Target, the serine/threonine protein kinase PrkC from Myxococcales (possibly a single domain): MSADTQVLESLAFLYLTFGHSTDGQLSADEMRLLAAKLREWAPESELGDIGELLRRSVGSYKAAKDKLGEARKITASLKGTLDDDQLRRVLSDLEGIAEADGQVIDEEKAFIEQTRASLGIL

Starting minibinder, 67 residues: DDDDDDYMMEFLMLLALFEILMEEYKKRIKKADPEEREEVAEKYKKIAKEFIKMLIEIKEEAAEEND

Backbone model:
């Protein structure tokens, strides 16, 4: 059952911000990684529902004026919603996405470090 | 304006989910008894049709905005 549609939509926005924040250099391989991560979060959800949710997340991403600021708000909300193991998974997903394109930009480094500090996990 | 990038993002992500669907189908069909295989195939075909419709809709929306 897709129990946490809001959480999954938030994760999609967050991961899109990571993958797209550098100028839209998302490859098919990067998208496969993002999709695989989202599927791992919701293995019992119907994939059609995940598809519709992703379409909404892309729309929200397009509309956001401050994409990184919105991603930081999402991170704070997730801290109140997810347990520590789930928060560690968010960080692991972000690290994997950053490594997938082979470039680590300052904004991604700063985002990961700010997220780690904000979540208070090792 | 980067509308083409936005539709490409959506399209690629849905295509990636479709690939995951096909891998899950392969695993499920291997586990299915011979009598279950037709039901499993029909179930996954219906889901695949939903994905194909979404992919087509995205391409049609992109074409309309680029005109």
């Amino acid at each position: 059952m897709s129990a946490d549609t809001q959480v999954l939509e938030s994760l999609a926005f967050l991961y899109l911000t990571f993958g797209h924040s550098t100028d839209g250099q998302l490859s098919a391989d990067e998208m496969r990684l993002l999709a695989a991560k989202l599927r791992e979060w919701a293995p019992e959800s119907e994939l059609g529902d995940i598809g519709e949710l992703l379409r909404r997340s892309v729309g929200s991403y397009k509309a956001a004026k401050d994409k990184l600021g919105e991603a930081r708000k999402i991170t704070a909300s997730l801290k109140g919603t997810l347990d520590d193991d789930q928060l560690r998974r968010v960080l692991s997903d972000l690290e994997g996405i950053a490594e997938a394109d082979g470039q680590v930009i300052d904004e991604e480094k700063a985002f990961i470090e700010q997220t780690r500090a904000s979540l208070g996990i090792l | 304006d980067d509308d083409d990038d936005d539709y490409m993002m959506e399209f690629l992500m849905l295509l990636a989910l479709f690939e995951i669907l096909m891998e899950e189908y392969k695993k499920r069909i291997k586990k299915a008894d011979p009598e279950e295989r037709e039901e499993v195939a029909e179930k996954y075909k219906k889901i695949a049709k939903e994905f194909i419709k979404m992919l087509i809709e995205i391409k049609e929306e992109a074409a309309e905005e680029n005109d």

The site was largely helical, with nonpolar target residues L16, M31, L34, A35, L47, I50, L54 and V58 alongside the basic R32, R39, R55 and K62 and the acidic E46, D49 and E52. The binder's first helix supplied most of the contacts, and its second helix lay against target L47, G48 and R55. All structures and outcomes here were computed, and no affinity was measured. Each design was made from, and compared with, the best one so far, called the baseline. Substitutions always refer to the binder.

The first design, A16G, was predicted to impair binding. Binder A16, in the first helix, had rested against target R32, and the variant could not be placed reliably on the target. Glycine removes the methyl group and makes a helix more flexible, either of which may have mattered.

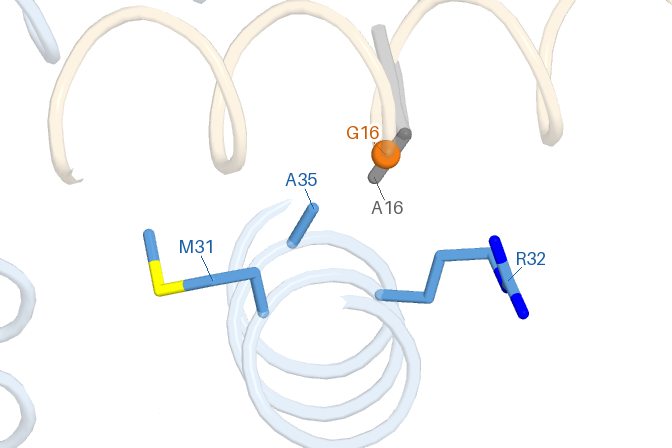
A16G near target M31, R32 and A35, with the old side chain in gray, the new one in orange and target residues in blue. Each close-up shows one of several predicted models, with close polar atoms joined by dashes; the description keeps to bonds found in a majority of the models.

E10L was also predicted to weaken binding. Binder E10, in the same helix, had lain against target R55 and V58 and formed a salt bridge with R55. The new complex was too uncertain to interpret, but leucine cannot pair with a positive charge.

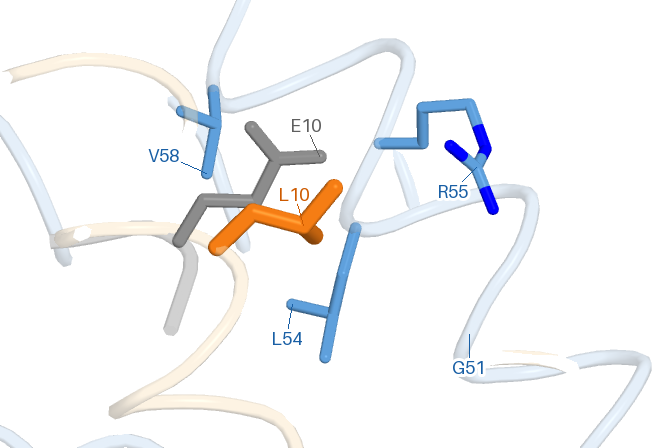
E10L beside target L54, R55 and V58.

With E10Y, predicted binding was again impaired, and no dependable pose emerged. Since neither an aliphatic nor an aromatic side chain could stand in for glutamate, the charge facing target R55 was probably important.

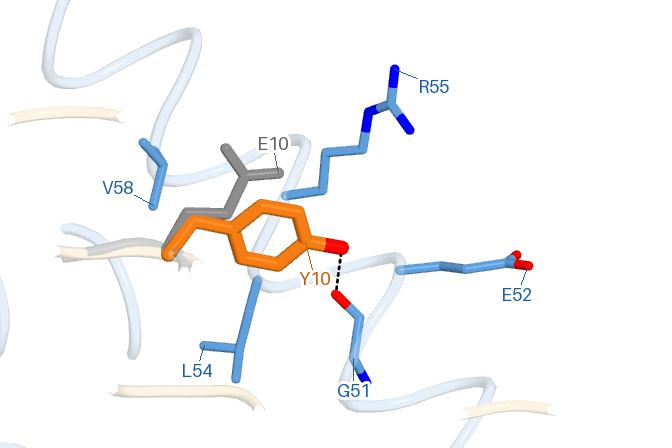
E10Y with target G51, R55 and V58.

E57Y, in the second helix, lowered predicted binding. Binder E57 had made its own salt bridge with target R55. The variant's placement was uncertain, though removing an acidic partner of this arginine was a plausible cause.

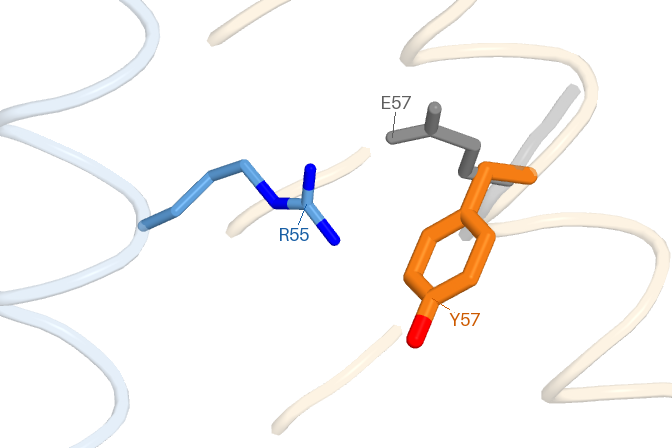
E57Y near target R55, with the variant laid onto the baseline pose.

L17I was predicted to impair binding. Binder L17 had packed against target A35, I50 and L54, and no trustworthy contacts were obtained for its replacement. Isoleucine is equally nonpolar but branches closer to the backbone, which may suit both this surface and the helix less well.

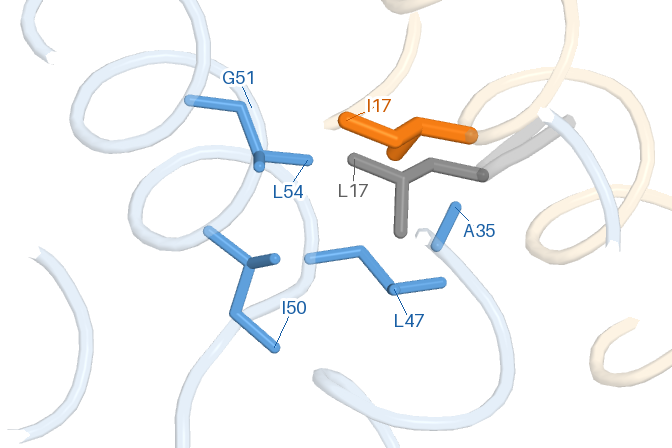
L17I among target A35, I50 and L54.

For E24Y, the predicted loss of binding was large. Binder E24, farther along the first helix, had formed a salt bridge with target R39. Tyrosine offers no matching charge, which may explain why the binder no longer had a well-defined position.

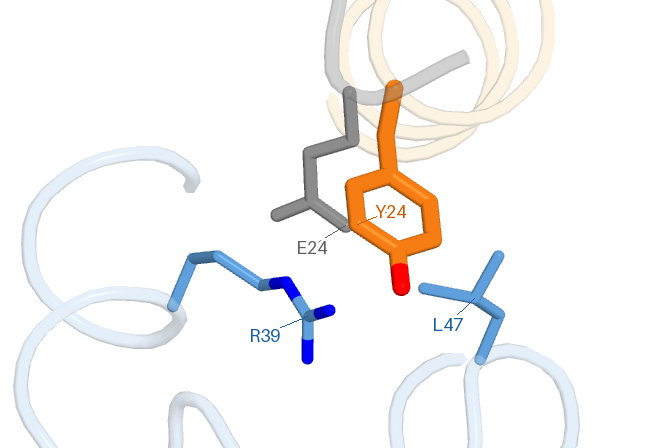
E24Y beside target R39 and L47.

A16P was predicted to impair binding severely. The alanine that touched target R32 gave way to a residue that cannot donate a backbone hydrogen bond, and the pose became unreliable. Together with the glycine result, this suggested a need for a regular helix here.

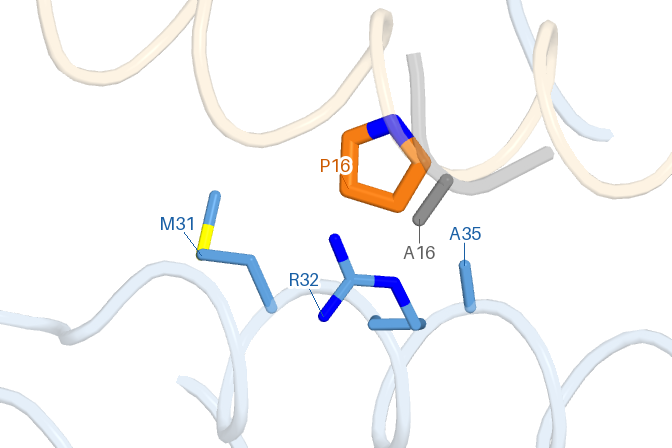
A16P near target M31, R32 and A35.

Combining M13L with A16P reduced predicted binding. Binder M13 had contacted target L16, M31, L34 and L54. The loss was smaller than with A16P alone, but neither variant gave a credible complex, so this was weak evidence about leucine at position 13.

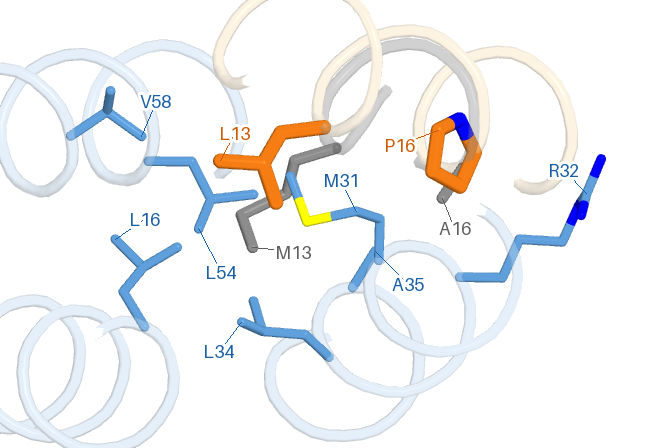
M13L and A16P with target L16, M31, R32, L34 and L54.

E24Y together with E57Q was predicted to impair binding greatly. The pair removed the acids that had faced target R39 and R55, and the binding geometry was left unresolved. E24Y alone had already caused a large loss, so the effect of the glutamine could not be judged.

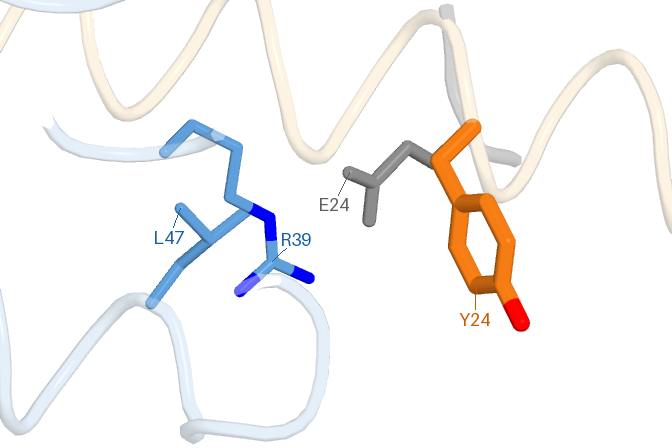
E24Y from the double variant, laid onto the baseline pose, near target R39 and L47.

A large drop in predicted binding followed E24P. No reliable pose was found. Proline both removes the charge that paired with target R39 and tends to distort a helix, so either could have contributed.

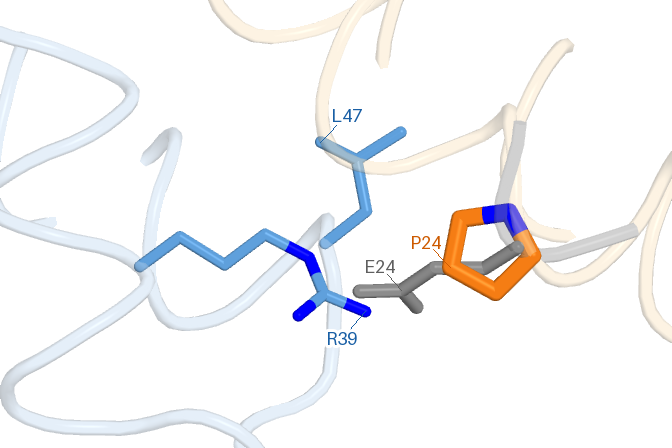
E24P beside target R39 and L47.

D5E left predicted binding essentially unchanged and was not kept. Binder D5, near the start of the first helix, had only grazed target H20, and the longer glutamate made no consistent contact. Binder M9 also lost contact with target L16, at no evident cost.

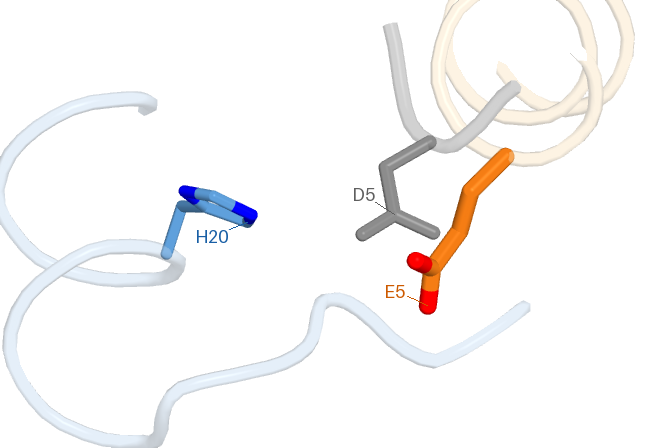
D5E near target H20.

M13I with K46R was predicted to improve binding, and this design became the baseline. Binder I13 packed against target M31 and L54, without the methionine's reach to L16, and binder M9 also left target L16. In the second helix, binder K46 had lacked a steady partner, whereas R46 formed a salt bridge with target E46, in a loop. The new charge pair may have helped, but the substitutions were not tested separately.

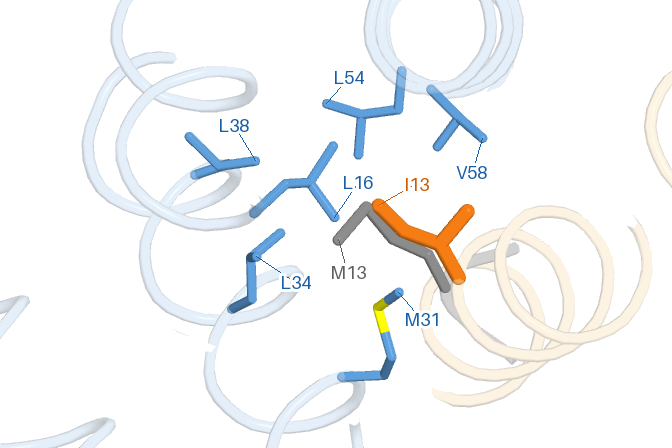
M13I among target L16, M31, L34 and L54.

E50K was predicted to improve binding substantially and was carried forward. Binder E50, in the second helix, had only brushed target G48. The lysine lay against target G48 and E52 and formed salt bridges with D49 and E52, so the charge reversal probably turned repulsion from this acidic patch into attraction. Elsewhere, binder I47 met target E46 and binder M9 regained target L16, while binder I20 lost target A36.

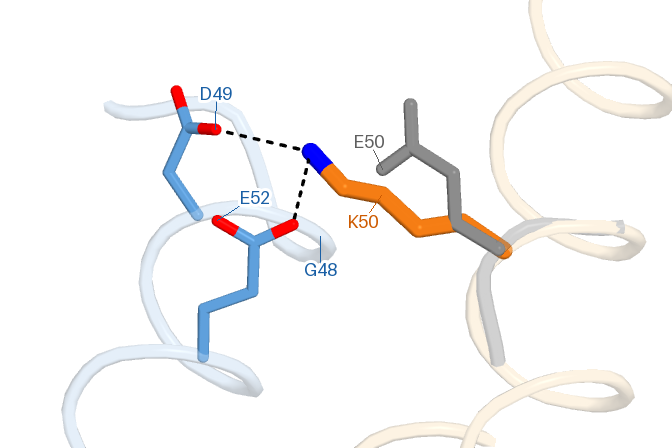
E50K with target G48, D49 and E52.

Pairing L12I with L17W sharply impaired predicted binding. Binder I12 retained the leucine's contact with target M31 but lost A28. Binder W17 kept target A35, I50 and L54, added R39, L47 and G51, and hydrogen-bonded to the L47 backbone. Binder D6 and E10 gained polar contacts with target K62, while binder M8, I13 and L14 lost target L26, L34 and R55, respectively. The bulky ring may have shifted the helix, although neither substitution was isolated. Broader contact at one position did not make a better design.

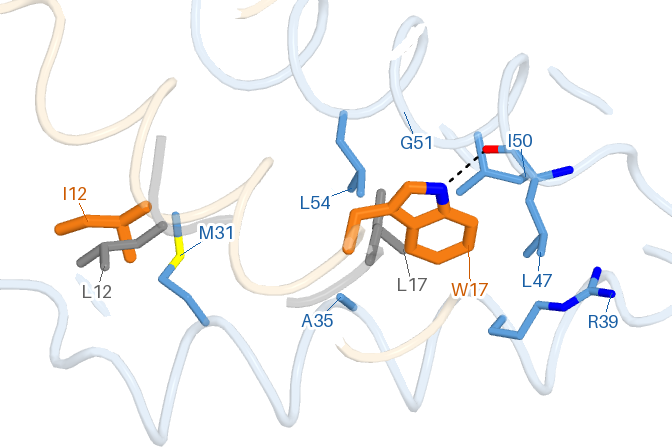
L17W and L12I with target M31, A35, R39, L47, I50 and L54.

I13M with E19W was predicted to impair binding. The restored methionine reached target L16 again, while tryptophan gave up the salt bridge between binder E19 and target R32 and found no lasting partner. Binder K50 also lost its bridge to target E52. The missing charge pairs offered a likely explanation, but the methionine's share remained unknown.

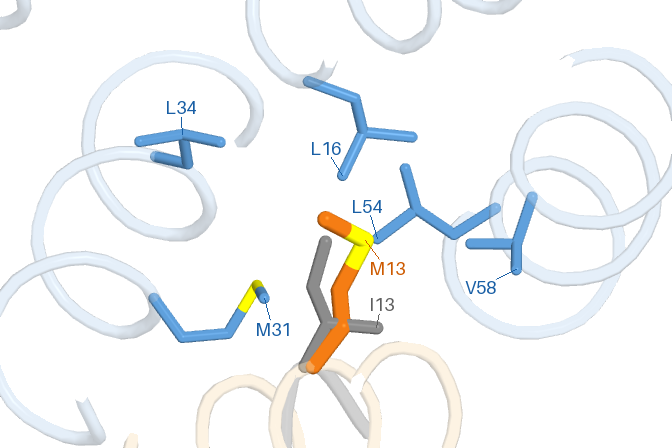
I13M among target L16, M31, L34 and L54.

E24L was predicted to weaken binding markedly, even on the improved baseline. As with tyrosine and proline, the acid facing target R39 was gone and the pose was uncertain. Leucine is a good helix former, which pointed to the lost charge as the main problem.

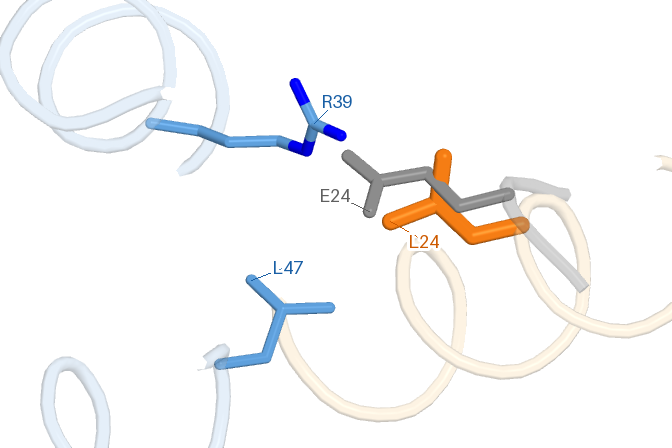
E24L beside target R39 and L47.

The conservative E24D also impaired predicted binding. Aspartate kept the salt bridge with target R39, but binder I13 lost target L34 and binder F51 lost target G51, while binder L12 gained target L26. The loss was milder than with uncharged replacements, suggesting that charge mattered most and that glutamate's length or helix preference also counted.

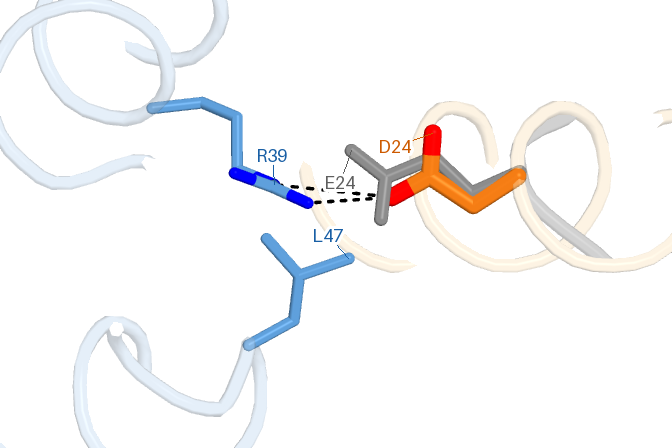
E24D with target R39 and L47.

L21A with F51Y made no appreciable difference to predicted binding, and the baseline stood. Binder A21 still touched target L47. Binder Y51, in the second helix, kept the phenylalanine's packing on target L47 and G51 and hydrogen-bonded to their backbones, but lost G48. Binder Y7 also gained a hydrogen bond to target K62. The added bonds brought no net benefit, though opposing effects of the substitutions could not be excluded.

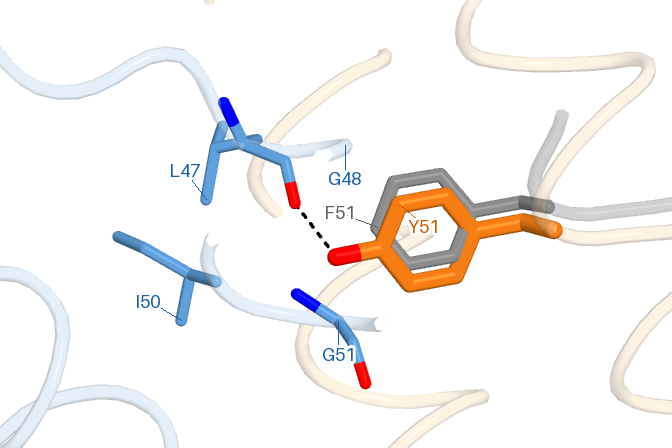
F51Y against target L47, G48 and G51.

D6L was predicted to improve binding and was retained. Binder D6, early in the first helix, had touched only target K62. Leucine kept that contact and extended to target L16, H20, V58 and Y61, a largely nonpolar surface that presumably suited it better than an acid. Nearby, binder D2 gained a backbone hydrogen bond with target H20, and binder M9 exchanged target Y61 for G19.

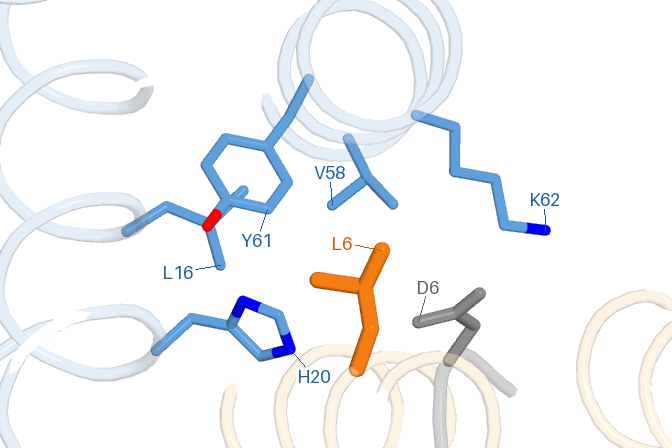
D6L among target L16, H20, V58, Y61 and K62.

This design, carrying D6L, M13I, K46R and E50K, was the best overall. It had a confidently modelled interface and was predicted to bind far better than the starting binder.

Final sequence: DDDDDLYMMEFLILLALFEILMEEYKKRIKKADPEEREEVAEKYKRIAKKFIKMLIEIKEEAAEEND

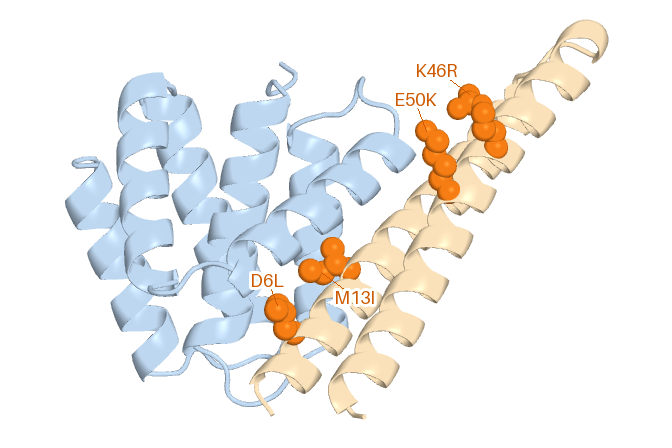
The final complex, with the target in pale blue, the binder in pale orange and the side chains that differ from the start as orange spheres.

Overall, the predictions favored a nonpolar first-helix face bordered by complementary charges. That face comprised binder L6, M9, L12, I13, L14, L17, I20 and L21, with F51 adding packing from the second helix. Leucine was preferred to aspartate at position 6 and to isoleucine at 17, and alanine to glycine or proline at 16. Glutamate was favored at binder position 24, opposite target R39, and at 10 and 57, opposite target R55. With less direct evidence, it was also favored at 19, opposite target R32. The target's acidic E46, D49 and E52 called for positive charge, most clearly lysine at binder position 50 and possibly arginine at 46. The predictions argued against neutralizing the arginine-facing glutamates, shortening binder E24, placing helix-breaking residues in the first helix and, more tentatively, crowding position 17 with a large ring.